# Side chains at the interface of a minibinder and a RelE/ParE family toxin

The target was a type II toxin-antitoxin system RelE/ParE family toxin from an Acidobacteriota bacterium.

Target sequence: MARVIKRVAAKRDLTDHFVFLGENASVDVARRFLHACNVSFQALAQMPELGAQRSFRNHRFSSVRAWPVKGFERYLIFYSPLTDGVEILRVIHGARDIERLFHFH

Starting minibinder, 80 residues: MSKLEILKSPSDLDSKDKKFLDSISKEVKKFKKKLKKKGFSEEKIKKKALLKVYAEVALYDGSEDDKADFFRYFAERLKK

In silico complex, binder last:
């Protein structure tokens, strides 16, 4: 049974995106986004190697992988494999400065 | 007794549900305070808070029936 663990920052990313989509598109679009995220999280938990490994300068993030949200491919899921699933670190809209959002200090 | 009535008497909630409800209450209050400081109208603050509640409940690991009851509980309180 593969686990999905979400960091606080990832949960906040998801709720922020929901509020944005609910206001600027519709509640139905925002609901579909969250559903697509959950489906994507479950797929990653089953096969943690699906996402492309990312090269960050901070070695503490050397295991981080990225995977697009199915149907909402401008949104990237950043996660780390776990022994029995995945840890979701962030969910980021592709226009944002990804290097800065991962704490390098 | 409906689940909505049970939610008004939280001694009957399991600890996971109670922890979630307490956490979301605190997060929504903080969110509304932040929005008020940014100068949003009360109408916009209520709308954004409802969307935040919806998202928080949608992410919660629980049955769809329970989540619908939790959302209704907070939505009623936000209309005040």
């Amino acid at each position: 049974m593969a686990r999905v663990i979400k960091r606080v920052a990832a949960k906040r990313d998801l709720t922020d995106h929901f509020v944005f989509l609910g206001e600027n598109a519709s509640v139905d679009v925002a609901r579909r986004f969250l559903h697509a995220c959950n489906v994507s999280f479950q797929a990653l938990a089953q096969m943690p190697e699906l996402g492309a490994q990312r090269s960050f300068r901070n070695h503490r993030f050397s295991s981080v992988r990225a995977w697009p949200v199915k149907g909402f491919e401008r949104y990237l899921i950043f996660y780390s494999p776990l022994t029995d699933g995945v840890e979701i670190l962030r969910v980021i809209h592709g226009a944002r400065d990804i290097e800065r959002l991962f704490h390098f200090h | 007794m409906s689940k909505l009535e049970i939610l008004k008497s939280p001694s009957d909630l399991d600890s996971k549900d109670k922890k979630f409800l307490d956490s979301i209450s605190k997060e929504v209050k903080k969110f509304k305070k932040k929005l008020k400081k940014k100068g949003f109208s009360e109408e916009k603050i209520k709308k954004k808070a409802l969307l935040k509640v919806y998202a928080e409940v949608a992410l919660y690991d629980g049955s769809e029936d329970d989540k619908a009851d939790f959302f209704r509980y907070f939505a009623e309180r936000l209309k005040k």

All structures and effects on binding described here were computed rather than measured.

## The binder's third helix and target Thr15 to Glu23

The first step, Leu51Pro/Glu56Arg in the binder's third helix, was predicted to be very harmful. In the starting design, Leu51 lay against target Phe18, Val19, Gly22 and Glu23, and Glu56 against target Thr15. The variant could not be placed reliably on the target. Proline lacks the backbone NH that a helix uses for hydrogen bonding, which makes it a likely culprit, but the charge reversal may have contributed.

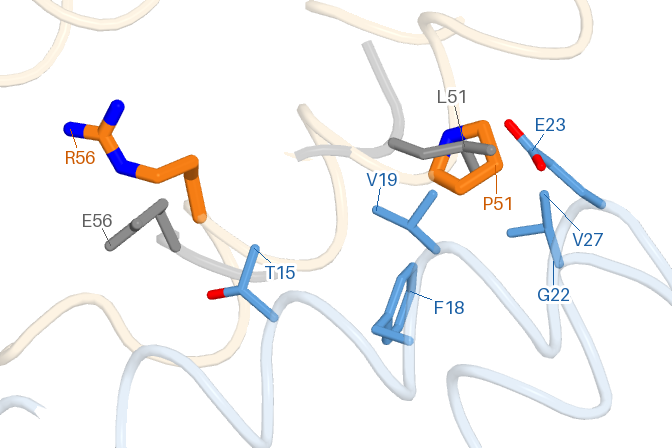
Leu51Pro/Glu56Arg near target Thr15, Phe18, Val19 and Glu23, with old side chains in gray, new ones in orange and target residues in blue. Dashes in these pictures mark polar contacts in a single prediction; the text counts only contacts that most of the models share.

Ala55Gln, also made in the starting design, gave a far poorer predicted binder. The alanine methyl group had sat against target Thr15 and Phe18, and with glutamine no dependable complex emerged. The helices probably approach too closely here to admit a long polar side chain.

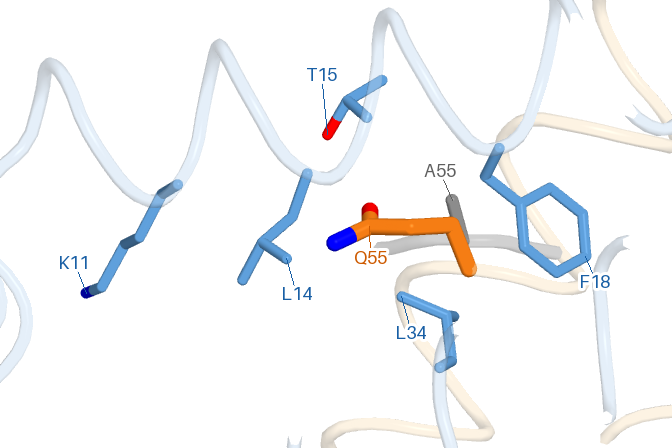
Ala55Gln with target Leu14, Thr15, Phe18 and Leu34.

Leu51Trp was predicted to diminish binding greatly. Leucine's contacts from target Phe18 to Glu23 gave way to an uncertain binding mode, suggesting that the rigid indole was too large for the site.

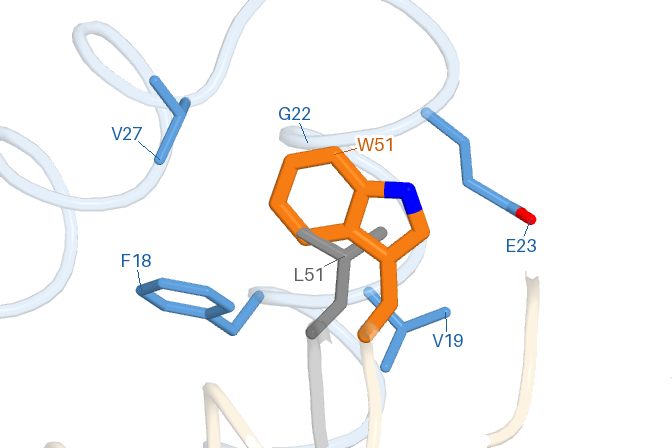
Leu51Trp beside target Phe18, Val19, Gly22 and Glu23.

Leu51Phe brought a large predicted loss. The ring kept all of leucine's partners and reached target Val27 too. Elsewhere, binder Phe31 met target Val19, binder Lys52 formed a salt bridge with target Asp16, and binder Lys30 came near the like charge of target Arg12. Apart from that possible repulsion, the contacts offered little to explain the loss.

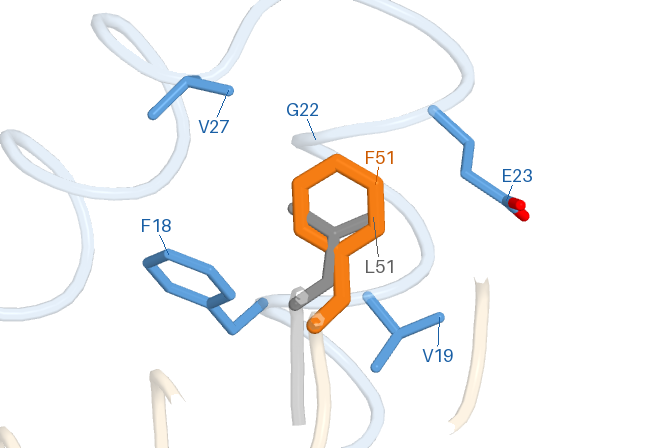
Leu51Phe with target Phe18, Val19, Gly22, Glu23 and Val27.

Leu51Tyr was predicted to be damaging, though less severely than phenylalanine. Its ring touched the same target residues, and it added a hydrogen bond to the backbone of target Gly22. That bond may have repaid part of the cost of fitting a flat ring where leucine had been.

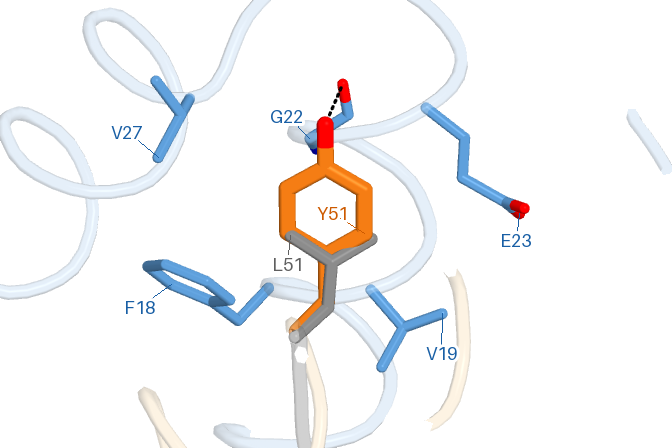
Leu51Tyr near target Gly22, with Phe18, Val19, Glu23 and Val27.

The next step, Leu51Ile/Glu56Asp, produced a much poorer predicted binder. Its position on the target was too uncertain to tell what became of the old contacts. Isoleucine branches nearer the backbone than leucine, and aspartate is shorter and less suited to helices than glutamate, so either could have been responsible.

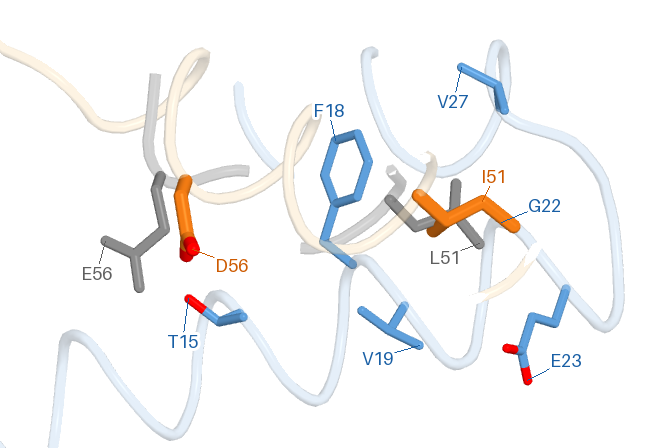
Leu51Ile/Glu56Asp with target Thr15, Phe18, Val19 and Glu23.

Leu51Phe/Leu59Met was predicted to be highly damaging. Binder Leu59 had rested on target Leu14, and the variant had no well-defined docking. Leu51Phe alone had already caused a large predicted loss while keeping a recognizable interface, so methionine may have unsettled it further.

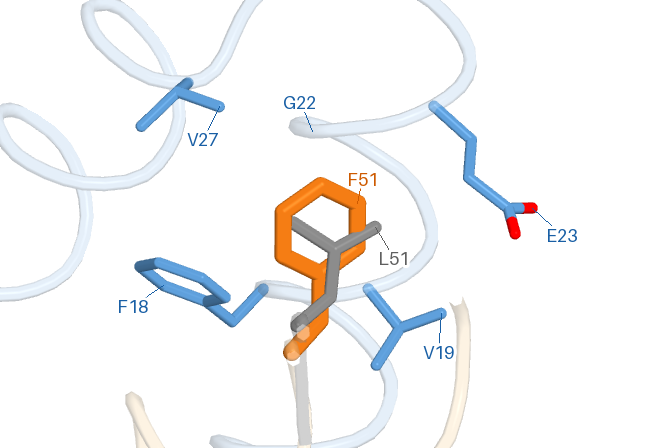
The Leu51Phe substitution of this pair, with target Phe18, Val19, Glu23 and Val27.

Lys47Arg/Glu56Met was predicted to boost binding, and this variant became the parent sequence. Lys47 had made no consistent contact, whereas Arg47 grazed target Gly22 and Glu23. Met56 lay against target Thr15, as glutamate had. Binder Lys52 now also leaned on Thr15 and formed a salt bridge with target Asp16, while binder Phe31 met target Val19. Replacing a carboxylate with a nonpolar group may have made Thr15 easier to bury, but neither substitution was tested alone.

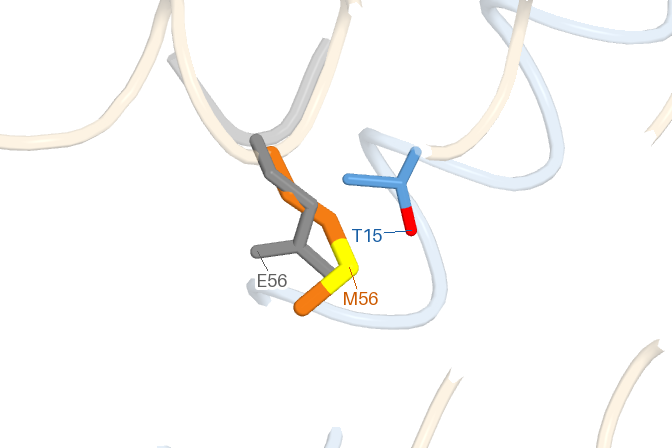
The Glu56Met substitution beside target Thr15.

## The hydrophobic patch around target Leu14, Phe18 and Leu34

Ala58Leu, further along the third helix, gave a predicted gain and was carried into the parent sequence. Alanine had only brushed target Leu34, while leucine made firm contact with both Leu34 and Phe18. Binder Tyr54 stopped resting against target Arg31 but kept its hydrogen bond to it. The larger aliphatic side chain probably filled a hydrophobic space that a methyl group had left open.

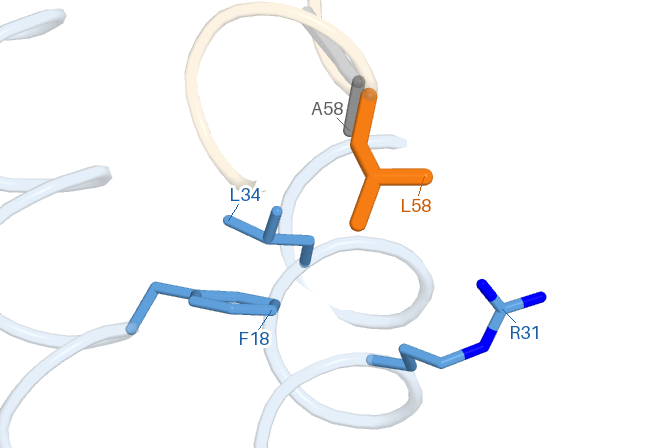
Ala58Leu with target Phe18, Arg31 and Leu34.

In this new parent sequence, Leu59Phe was predicted to diminish binding sharply. Leu59 had spanned target Leu14 and Leu34; phenylalanine kept Leu14 but exchanged Leu34 for Thr15. The ring apparently could not occupy leucine's place against the two target leucines.

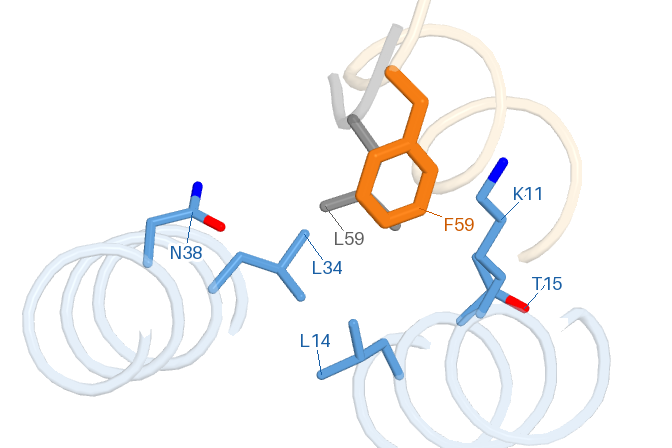
Leu59Phe near target Leu14, Thr15 and Leu34.

Leu51Gln/Leu58Met was a poorer predicted binder than the parent sequence. Gln51 retained contact with target Val19 and Glu23 and hydrogen-bonded to the latter, and Met58 still touched target Phe18 and Leu34. Binder Arg47 gained a salt bridge to Glu23, while binder Lys52 lost contact with Val19. The added polar bonds may not have offset the loss of leucine's shape and hydrophobicity at one or both positions.

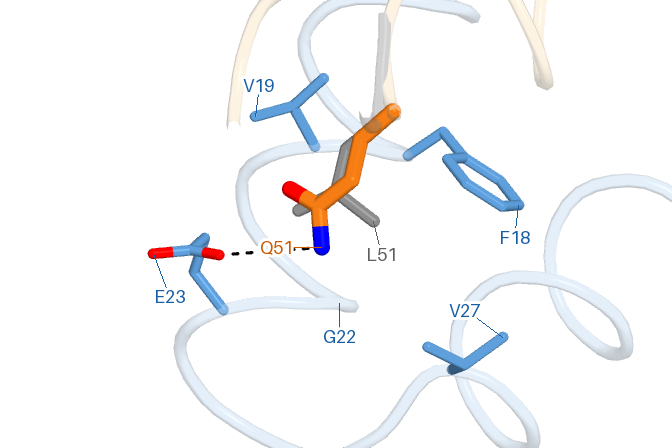
The Leu51Gln substitution with target Phe18, Val19, Gly22 and Glu23.

## Target Glu23 and Leu34, at opposite ends of the site

Lys48Arg was predicted to be harmless but brought no clear gain, and it was not kept. Both side chains lay along target Val19 and Glu23, but only lysine formed a salt bridge with Glu23. Binder Arg47 took over that pairing and binder Leu51 settled against target Gly22, which may explain the even result.

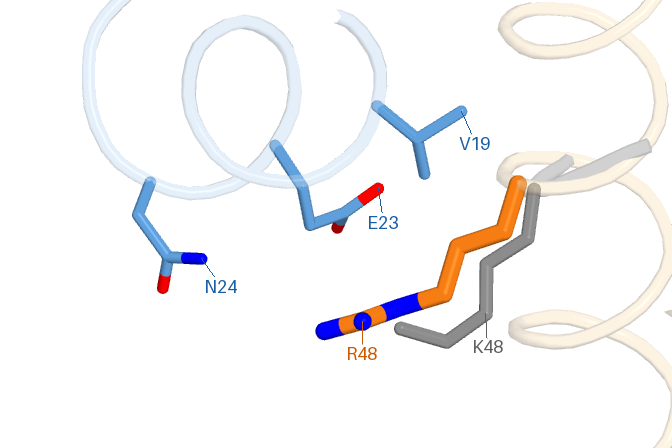
Lys48Arg beside target Val19, Glu23 and Asn24.

Leu58Tyr/Leu59Lys led to a large predicted loss. Between them, the two leucines had covered target Leu14, Phe18 and Leu34, and without them no reliable complex was obtained. Burying a hydroxyl or a charge on this nonpolar patch is probably costly, although the two effects could not be separated.

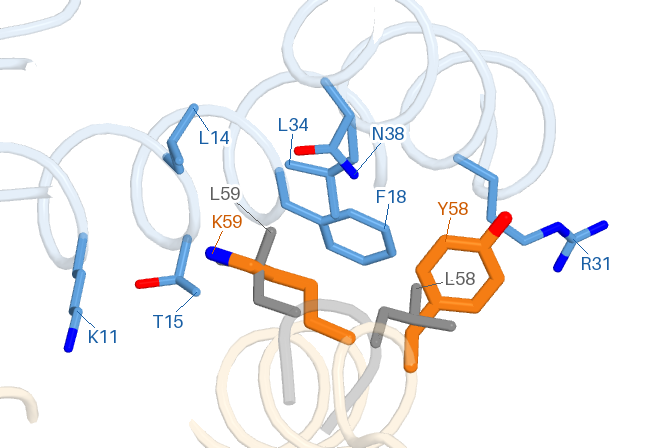
Leu58Tyr/Leu59Lys with target Leu14, Phe18, Arg31 and Leu34.

Lys30Glu/Lys48Phe was predicted to be tolerated, with essentially no change, so the parent sequence stood. Lys30, in the binder's second helix, had been close to the positive charge of target Arg12; glutamate removed that encounter but found no lasting partner. Phe48 kept the contacts with target Val19 and Glu23, binder Arg47 again supplied the salt bridge, and binder Leu51 touched target Gly22. Position 48 thus seemed not to need a charge when Arg47 was present, though opposing effects could have cancelled.

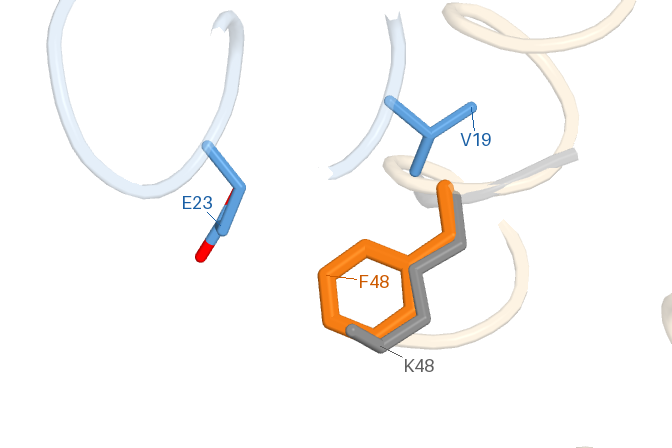
The Lys48Phe substitution next to target Val19 and Glu23.

## The binder's other helices and the middle of the third

Phe31His/Tyr54Asn was predicted to be very harmful. Phe31, in the second helix, had touched target Val19, whereas histidine made no stable contact. Tyr54 had lain across target Phe18 and Val27 and hydrogen-bonded to target Arg31, and the shorter asparagine kept only Phe18. Binder Glu27 also lost its salt bridge to target Arg12, binder Lys48 its contact with Val19, and binder Lys52 its hydrogen bond to target Thr15. Replacing both large side chains seems to have loosened the interface broadly.

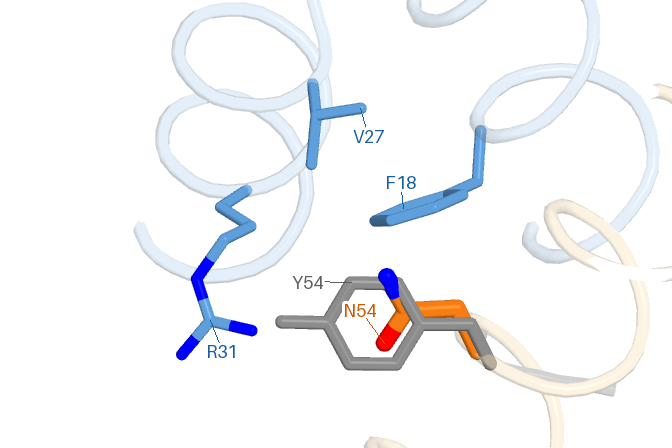
The Tyr54Asn substitution with target Phe18, Val27 and Arg31.

Glu5Lys, in the binder's first helix, was predicted to be neutral and was not retained. Neither residue engaged the target consistently, so the charge reversal was presumably too remote to matter.

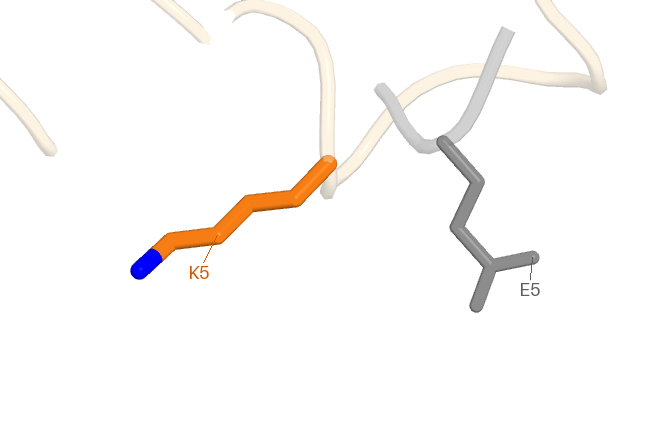
Glu5Lys, with no target residue close enough to be drawn.

Phe31Lys/Lys52Tyr was predicted to diminish binding. Lys31 gave up target Val19 and only skimmed target Asp16. Tyr52 still lay against target Thr15 and Val19, but lacked lysine's hydrogen bond to Thr15 and salt bridge to Asp16. Binder Glu27 and Lys30 both disengaged from target Arg12, and binder Lys48 left Val19, although binder Tyr54 rested on target Arg31 again. The missing polar bonds and the reduced cover over Val19 were both plausible causes.

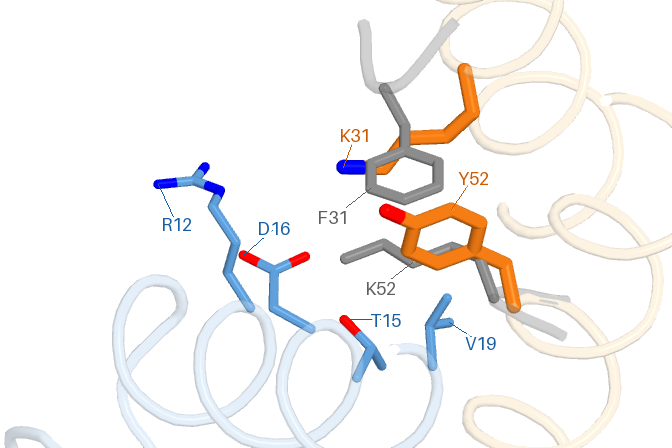
Phe31Lys/Lys52Tyr with target Arg12, Thr15, Asp16 and Val19.

Tyr54His/Ala55Thr gave a far poorer predicted binder. Both original residues had contacted target Phe18, and the variant could not be docked with any certainty. Histidine may fall short of target Val27 and Arg31, and threonine may crowd position 55, as glutamine seemed to do, but their shares of the loss are unknown.

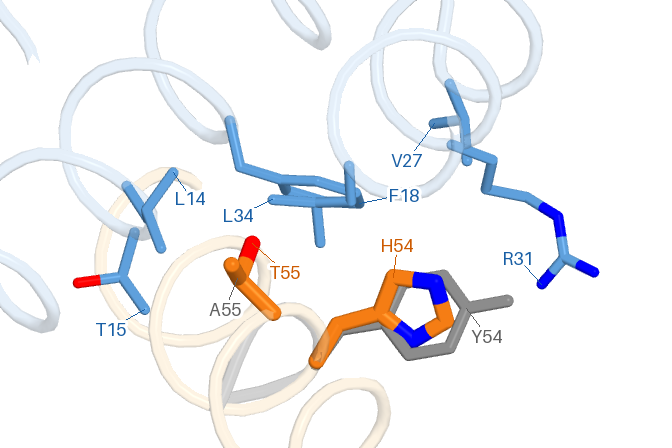
Tyr54His/Ala55Thr laid onto the pose of the parent sequence, with target Thr15, Phe18, Val27 and Arg31.

## The interface as a whole

The best design carried Lys47Arg/Glu56Met/Ala58Leu. It was a far better predicted binder than the starting design, and its interface was modelled with confidence.

Final sequence: MSKLEILKSPSDLDSKDKKFLDSISKEVKKFKKKLKKKGFSEEKIKRKALLKVYAMVLLYDGSEDDKADFFRYFAERLKK

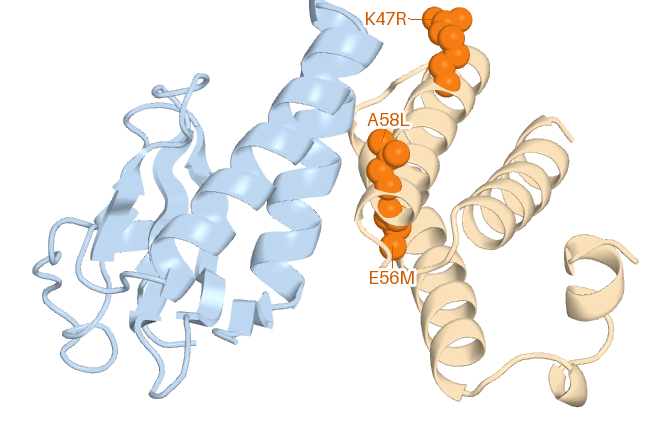
The final complex, with the target in pale blue, the binder in pale orange and the side chains that differ from the start as orange spheres.

The predictions favor a binder helix that lays closely fitted nonpolar side chains over target Leu14, Phe18, Val19 and Leu34. That means leucine at binder positions 51, 58 and 59, a small alanine at 55, and tyrosine at 54, where it can cover target Phe18 and Val27 and hydrogen-bond to Arg31. Leu58 was the only gain traced to a single substitution; Arg47 and Met56 were favored as a pair.

Around this core, the favored design uses binder Lys52 to engage target Thr15 and Asp16, binder Phe31 to cover target Val19, and a basic residue at 47 or 48 to pair with target Glu23. The evidence for positions 31, 52 and 54 came only from paired substitutions, and binder Glu27, which pairs with target Arg12, was never varied. Binder positions 5, 30 and 48 appeared permissive.

The predictions argue against aromatic rings at 51 or 59, a larger residue at 55 and, more tentatively, proline in the contact helix or polar groups on the hydrophobic patch. Extra contacts alone were a poor guide to predicted binding: added bulk helped at 58, where there seemed to be room, and was damaging at 51, even when it reached more of the target.